Engineer: The target is the bifunctional adenosylcobinamide kinase/adenosylcobinamide-phosphate guanylyltransferase from Bacillus.

Target sequence: MAASSIIFITGGVRSGKSRFAEEVAVKLAEQAGSSLLYLASGRTEDEEMKRRISHHRQERAESGSGWITLECPDGLEQAASELTPNSVVLFDCLTTHLNNRLFSEQDGWLDRDYCQHVKISIKESIMTIAVRCKAMIIVSNEILNESIRDNEVIYTYSKILGELHQWIVRQARSAYLVESGLTVEMKGEPQ

Starting minibinder: NNISNGIKLALLELQLGGGIDKEYFTEQIQKVIDKIEEEAEPNEKTKEALEALEELKEKAKEAESISELYEIYREVKKIVLSL

The two are predicted to dock like this:
């Protein structure tokens, strides 16, 4: 089923997971007619994200190939209309995306129905993209241990993120942990 | 390399479930132990790892905070990835 197109990449902050994810995407897109889609979860005021987007766009203008960048801080719906069956999609990242969705409405995170809606909406968006592309690479952070306290906001966020991670890994054909620039395949075919 | 795909998956499931509760952590640490007993080569390093994991499992039962559970799983990860 199309869920087998999902590749999950997790790791800590500054682990090198985004670089690894880009390398995987480029390798998968090395056939004629493939496109590389970068789904950016950062908001427009993120200067590092802006530089990354600008770099991708310049490369494409110069070579006629490279990344098509979509800025999706609040939702993934616009990505579906850009897909072809040969597209390789890099979703960077689930952690930021959940933060944007869960906290976009004042006190929404306190409402159980809202939280459930956000979780279900993210799952549906992932499936919609995954069935329409060659590969969907999802990047996410490990839950940060030093900011996790008995704090209701952090507990709610971490629980939803953990449930999404487990669901994604169950769908994924492969999963990787990236630690200090080293990658470990945690789920996949033995080769 | 003494780390089977089954052991890796069990560790990943524990890691991704962090913050759910200590009963879940305890259960998942036991699954890691079971997979190591089933699939890892029985040597002194594996025996030492299993003993350490049993201690960590008992600590998880007594954990009083999410931060303690997270530290326990970081130790579990360290032990397993060293096999």
């Amino acid at each position: 089923m199309a869920a087998s197109s999902i590749i999950f990449i997790t790791g800590g902050v500054r682990s090198g997971k985004s670089r690894f994810a880009e390398e995987v995407a480029v390798k998968l897109a090395e056939q004629a007619g493939s496109s590389l889609l970068y789904l950016a979860s950062g908001r427009t005021e993120d200067e590092e994200m802006k530089r990354r987007i600008s770099h991708h766009r310049q490369e494409r203008a110069e070579s006629g190939s490279g990344w098509i960048t979509l800025e999706c801080p609040d939702g993934l719906e616009q990505a579906a209309s850009e897909l072809t069956p040969n597209s390789v999609v890099l979703f960077d990242c689930l952690t930021t995306h959940l933060n944007n969705r869960l906290f976009s409405e004042q006190d929404g995170w306190l409402d159980r129905d809202y939280c459930q809606h956000v979780k279900i909406s993210i799952k549906e968006s992932i499936m919609t993209i995954a069935v329409r592309c060659k590969a969907m690479i999802i990047v996410s952070n490990e839950i940060l241990n030093e900011s996790i306290r008995d704090n209701e906001v952090i507990y709610t966020y971490s629980k939803i993120l953990g449930e999404l991670h487990q669901w994604i890994v169950r769908q994924a054909r492969s999963a990787y942990l990236v630690e200090s620039g080293l990658t470990v395949e945690m789920k996949g075919e033995p080769q | 390399n003494n780390i089977s795909n089954g052991i890796k998956l069990a560790l990943l499931e524990l890691q991704l479930g962090g913050g759910i509760d200590k009963e879940y952590f305890t259960e998942q640490i036991q699954k890691v132990i079971d997979k190591i007993e089933e699939e890892a080569e029985p040597n002194e390093k594996t025996k030492e790892a299993l003993e350490a994991l049993e201690e960590l499992k008992e600590k998880a039962k007594e954990a009083e905070s999410i931060s303690e559970l997270y530290e326990i799983y970081r130790e579990v990860k360290k032990i397993v990835l060293s096999l």

Analyst: All structures and effects discussed here come from computation, not from experiment.

Engineer: Would the binder bind better or worse after G17P?

Analyst: Neither, the prediction is similar. Proline restricts a binder loop where glycine allows flexibility, but neither version settles into a reliable position on the target. The starting design remains the parent.

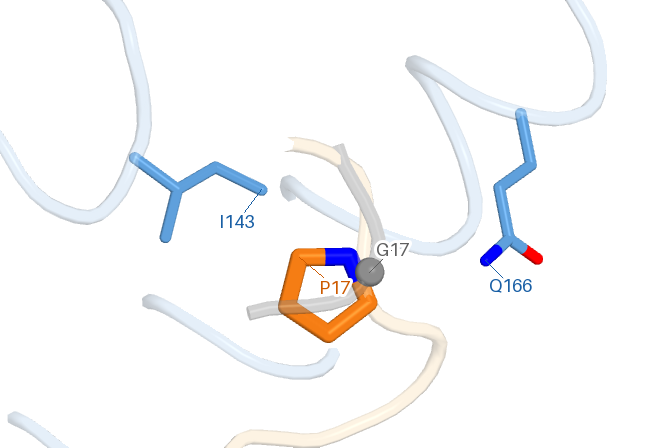
G17P near target I143 and Q166, with the old side chain gray, the new one orange and target residues blue. Here and below, any dashes link polar atoms that lie close in one sampled model; the text follows the consensus of the predictions, so the two can differ.

Engineer: Could Y24V give the binder a tighter hold?

Analyst: No, the predicted hold stays similar. This trades an aromatic ring for a small branched side chain in the binder's second helix. The placement is still uncertain, and Y24 stays.

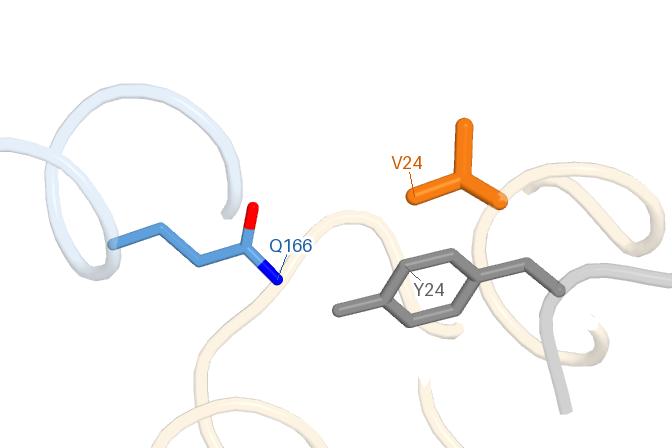
Y24V with target Q166.

Engineer: Is the L12I mutant a stronger binder than the parent?

Analyst: No, it is predicted to be weaker, so L12 stays. Isoleucine branches closer to the backbone and may suit the binder's first helix less well, but there is no dependable pose to explain the loss.

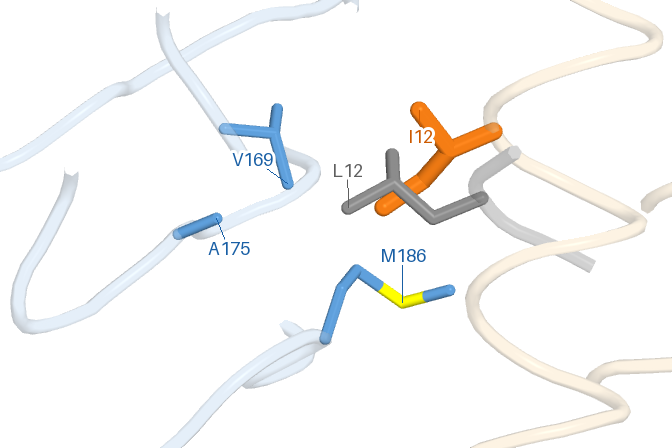
L12I with target V169, A175 and M186.

Engineer: Would Y73H hurt how this binder sticks?

Analyst: No, the model shows no real effect, and Y73 stays. Histidine puts a smaller ring in the binder's fourth helix, but with neither version clearly docked, this says little about what the position needs.

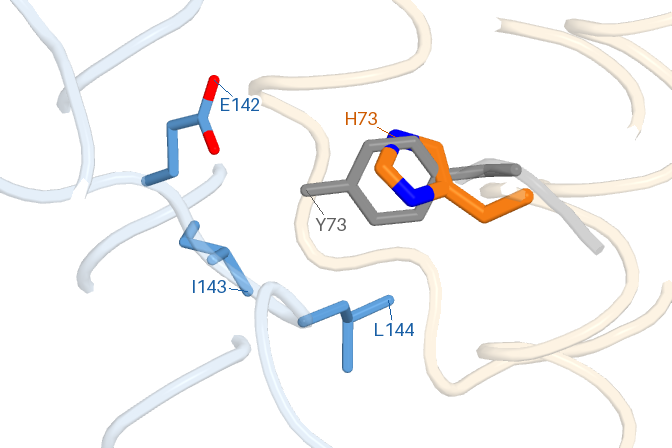
Y73H with target E142, I143 and L144.

Engineer: Is the mutant with G17Q and Y70F worse at binding than the parent?

Analyst: No, it is predicted to be better, and it becomes the parent. A defined pose now appears. Binder F70, in the fourth helix, rests against target L144 and I148, while Q17 in the binder's loop grazes target L144 and Q166. Removing tyrosine's hydroxyl plausibly suits that hydrophobic patch, but the edits come together, so neither can take the credit alone.

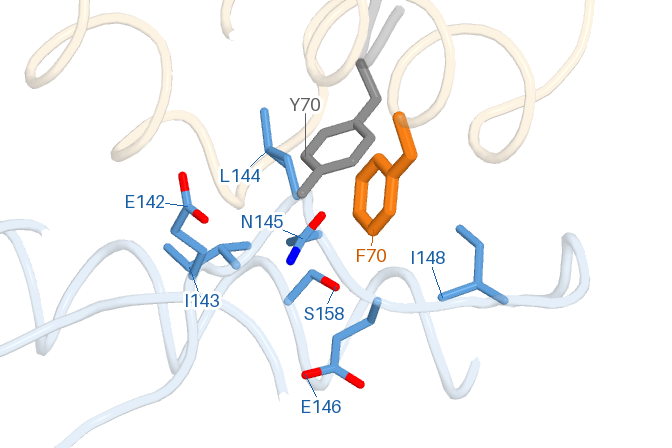
Y70F with target E142, I143, L144, N145, E146, I148 and S158.

Engineer: Is it true that S65H would leave binding unaffected?

Analyst: Yes, essentially unaffected in the prediction. Binder S65, in a loop, only brushes target D150, whereas histidine lies against it and forms a hydrogen bond. The closer contact brings no clear benefit, so serine stays.

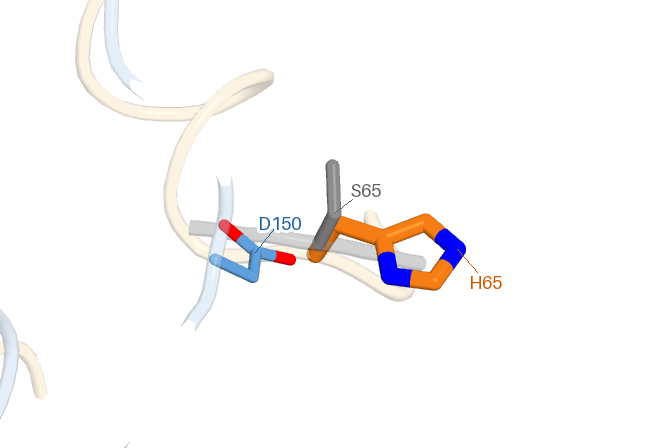
S65H with target D150.

Engineer: Would binding be better or worse after K77M?

Analyst: Much worse, the model says. Binder K77, in the fourth helix, lies against target E142 and forms salt bridges with it and E179. Methionine has a similar reach but no charge, and the pose becomes unreliable. That suggests the positive charge matters.

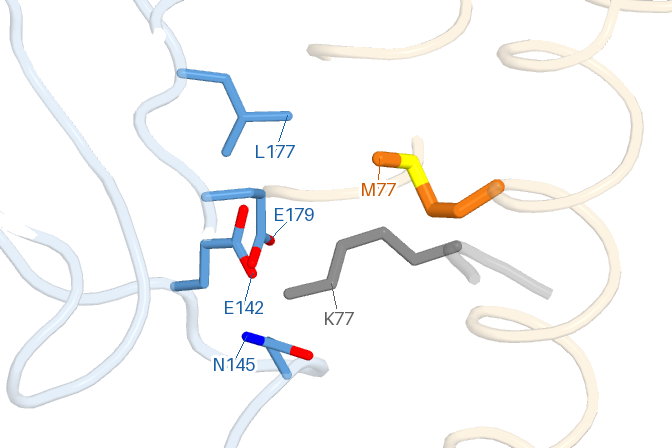
K77M with target E142, N145, L177 and E179.

Engineer: Could K77A tighten the hold?

Analyst: No, a looser hold is predicted. Alanine can neither reach nor pair with the target's glutamates, and again there is no clear docking. The contacts don't explain why it costs less than methionine. The parent keeps K77.

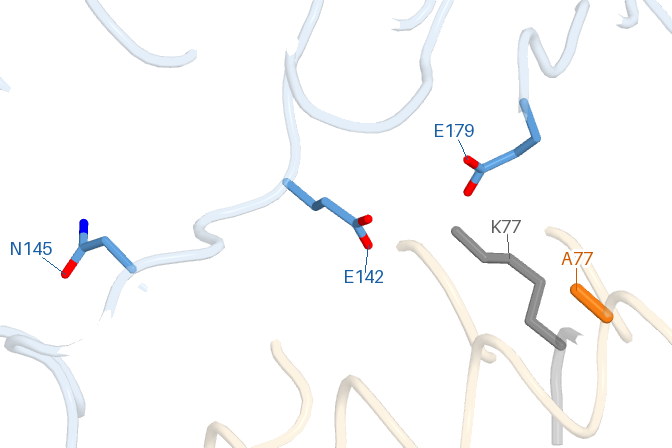
K77A with target E142, N145 and E179.

Engineer: Does the mutant with F25Y and I66P bind more strongly than the parent?

Analyst: No, it is computed to be weaker, loses its defined pose and is set aside. Binder F25, in the second helix, only skims target L144. Binder I66, in the fourth, sits against target I148 and hydrogen-bonds to D150 through its backbone. Proline lacks a backbone NH and could disrupt that arrangement, though the added hydroxyl at position 25 may also contribute.

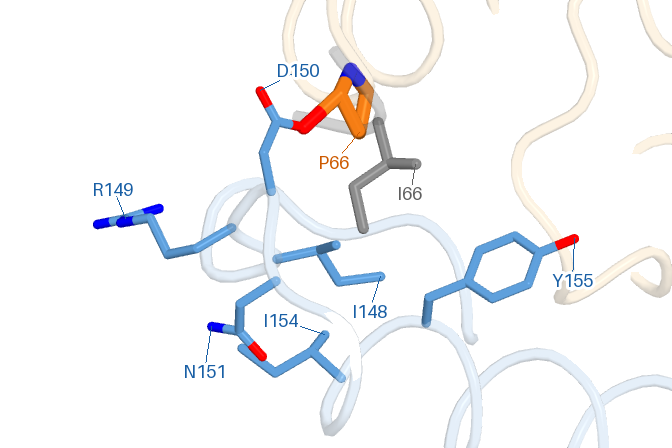
I66P with target I148, R149, D150, N151, I154 and Y155.

Engineer: Would L9E hurt binding?

Analyst: No, it is predicted to help a great deal, and this mutant becomes the parent. Binder L9, in the first helix, has no consistent target contact, and glutamate only grazes target M186. Elsewhere, binder Q15 gains a hydrogen bond to target T10, while binder K8 stops packing against M186. The effect may be indirect, through how the helix sits, since the glutamate's own contact hardly explains it.

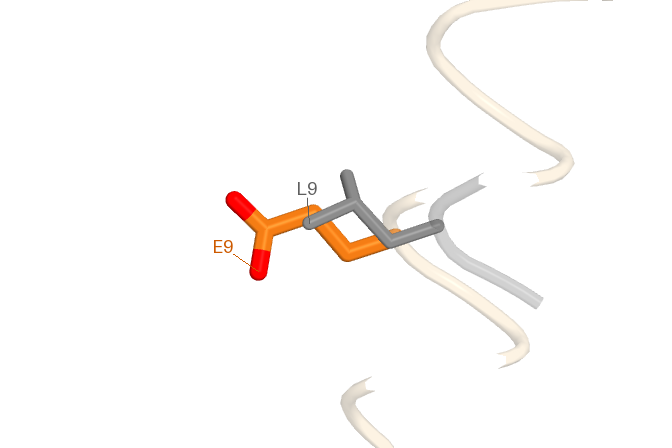
L9E, with no target residue close enough to be drawn.

Engineer: Is the mutant with Y73K and L81A a worse binder than the parent?

Analyst: Yes, it is predicted to be worse, so neither edit stays. Binder Y73 hydrogen-bonds to target E142 and packs against it and L144; lysine keeps only the packing on E142. Position 81, also in the fourth helix, touches the target's strands lightly with either side chain.

The binder shifts, gaining contacts with target T10, S158 and L177, but binder F70 leaves target L144 and binder I66 loses its backbone bond to target D150. Losing the ring may be responsible, but the edits aren't separated.

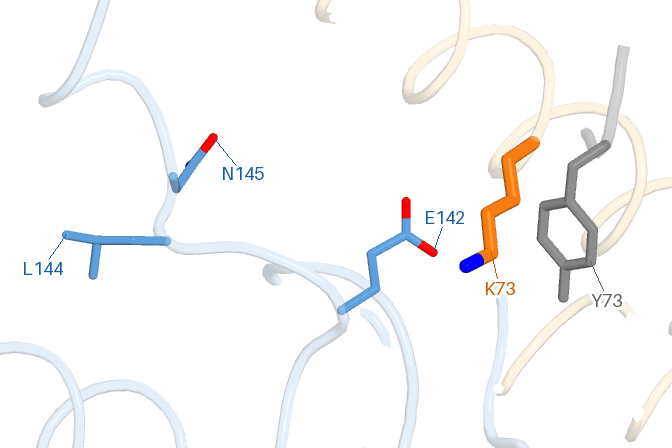
Y73K with target E142, L144 and N145.

Engineer: Is it true that L16Q would make no difference?

Analyst: No, predicted binding drops sharply, and L16 stays. This leucine in the binder's first helix nestles against target H165, Q166 and V169, with a backbone hydrogen bond to Q166. With glutamine, the placement becomes uncertain. A polar amide is probably a poor substitute for that nonpolar packing.

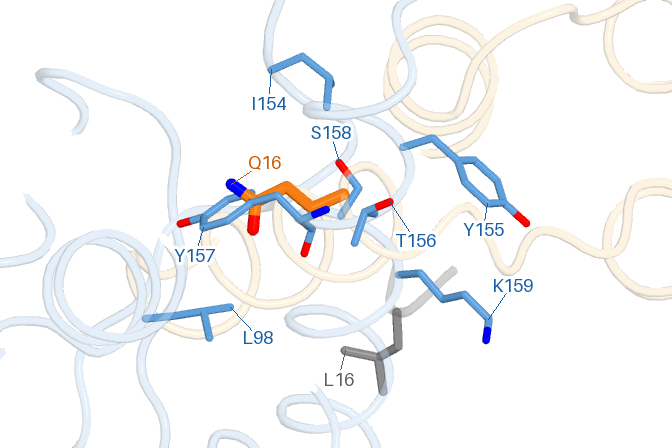
The L16Q mutant overlaid on the parent's pose, with target L98 and I154 through K159.

Engineer: Better or worse after I20V?

Analyst: Better, according to the model, so V20 joins the parent. This binder loop residue just brushes target Y155 both before and after losing a carbon. Binder K8 gains packing on target V184, and binder K77 loses packing on target L177. Those changes don't clearly account for the gain.

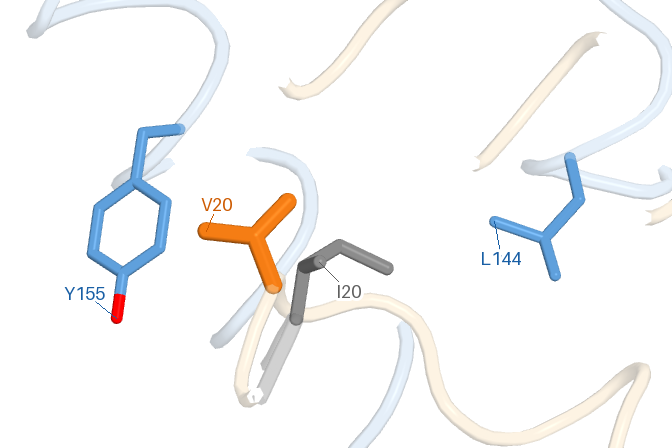
I20V with target L144 and Y155.

Engineer: Could L12F give a tighter hold?

Analyst: No, the predicted hold is far looser, so leucine stays. Binder L12 packs against target M186, and phenylalanine also reaches F8, T10, V169 and A175. However, binder L11 loses target M186, binder I66 loses target I148, and binder K77 loses its hydrogen bond to target N145. The ring seems to gain local contact at the expense of the overall fit.

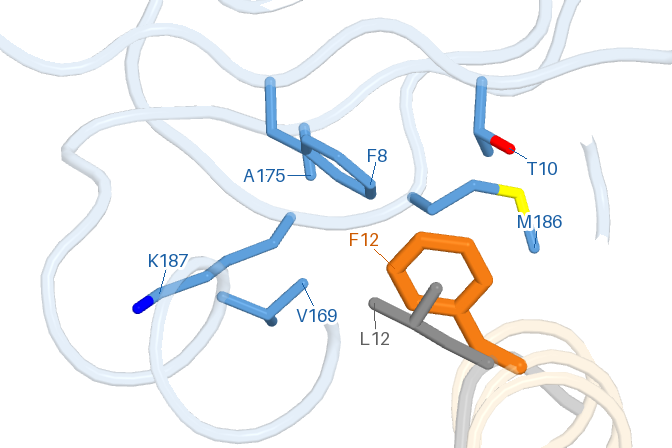
L12F with target F8, T10, V169, A175, M186 and K187.

Engineer: Is the mutant with L12Y and S65N stronger than the parent?

Analyst: No, it is predicted to be much weaker, and both edits are dropped. Tyrosine reaches target V169 and A175 as well as M186, while asparagine loses the hydrogen bond that binder S65 makes to target D150 in this parent. Binder Q15 loses its bond to target T10, and binder I66 and S67 come off target I148. This echoes L12F, although S65N may share the blame.

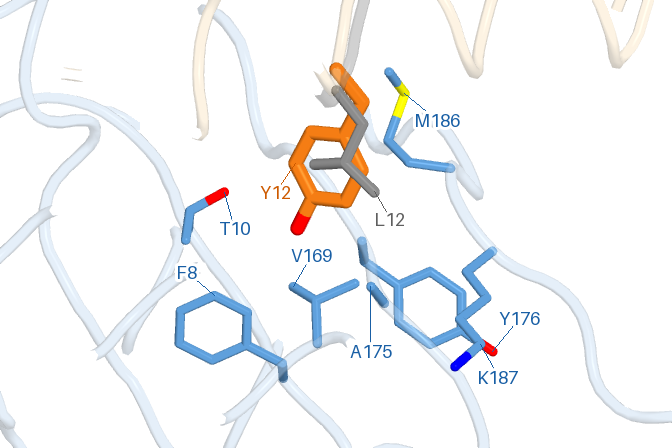
L12Y with target F8, T10, V169, A175, Y176, M186 and K187.

Engineer: Would K77V hurt how the binder sticks?

Analyst: Yes, it's predicted to hurt badly, so K77 stays. In this parent the lysine forms salt bridges with target E142 and E179 and a hydrogen bond to N145. Valine can make none of these, and no reliable pose remains. As with methionine and alanine, the missing charge is the likely cause.

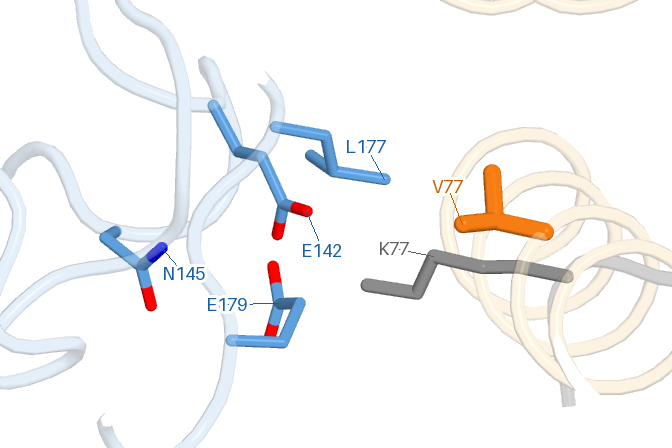
K77V with target E142, N145, L177 and E179.

Engineer: Is the Q28T mutant worse at binding than the parent?

Analyst: No, it is computed to be better and becomes the parent. Neither glutamine nor the shorter threonine makes lasting contact with the target from this spot in the binder's second helix. Binder K8 loses its packing on target V184, which doesn't explain the improvement.

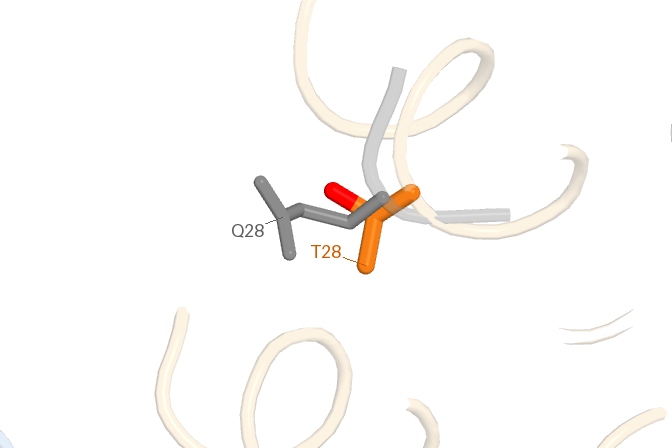
Q28T, with no target residue close enough to be drawn.

Engineer: Is it true that Y73N with L81M would leave binding unaffected?

Analyst: No, predicted binding falls steeply, and the parent stands. Asparagine gives up binder Y73's contacts with target E142 and L144. Methionine extends binder L81's packing on target E179 and V184 to L177, V178 and L182.

The binder shifts, picking up contacts with target I154 and S158, but binder Q15 loses target T10 and E142, and binder S67 loses its backbone bond to target D150. As with Y73K and L81A, the shift can't be pinned on either edit.

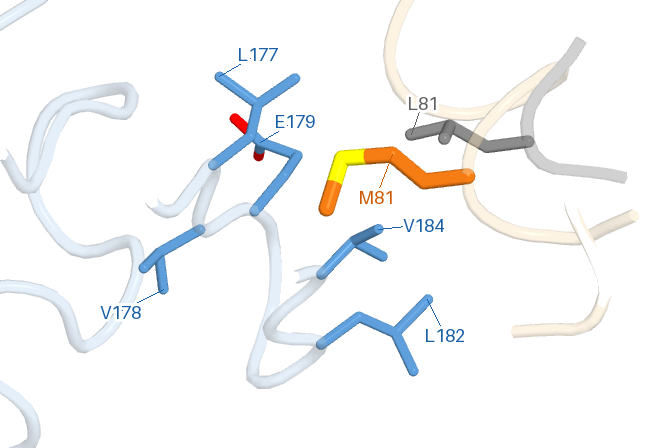
L81M with target L177, V178, E179, L182 and V184.

Engineer: Which design is best overall?

Analyst: The one carrying L9E, G17Q, I20V, Q28T and Y70F. It is predicted to bind far better than the start, with a confidently modelled interface.

Its sequence: NNISNGIKEALLELQLQGGVDKEYFTETIQKVIDKIEEEAEPNEKTKEALEALEELKEKAKEAESISELFEIYREVKKIVLSL

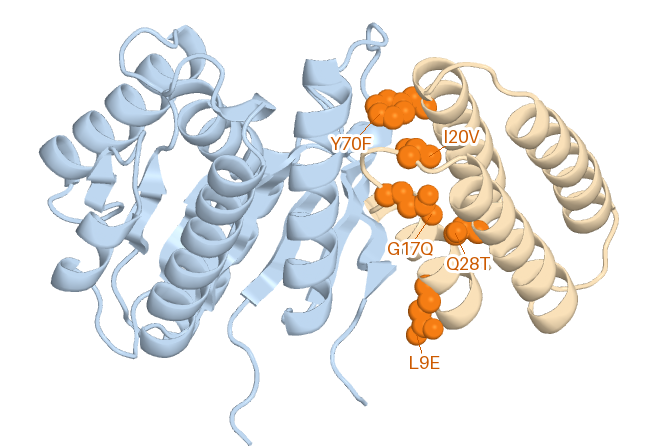
The final complex, with the target pale blue, the binder pale orange and side chains that differ from the start as orange spheres.

Engineer: What does this target want from a binder?

Analyst: The predictions favor an interface carried by the binder's first and fourth helices. In the fourth, they favor lysine at 77 between target E142 and E179, phenylalanine at 70 against target I143, L144 and I148, and tyrosine at 73 bonding to target E142. Binder I66 and S67 cover target I148 and hydrogen-bond to D150. Binder R74 bonds to the backbone of target L144 and E146, and binder L81 rests on target E179 and V184.

In the first helix, the predictions favor leucines, with L11 and L12 on target M186 and L16 on target Q166 and V169. Binder Q15 hydrogen-bonds to target T10, and binder K8 to the backbone of target E185. At the margins or away from the target, binder E9, V20 and T28 each help for reasons that remain unclear.

The predictions argue against removing the binder's charge at 77, putting a polar amide at 16, or using isoleucine or an aromatic ring at 12. Proline at 66 and replacing 73 and 81 together also look risky, though that evidence comes from paired edits. Extra contacts at one position are best avoided when they cost the fit across the rest of the interface.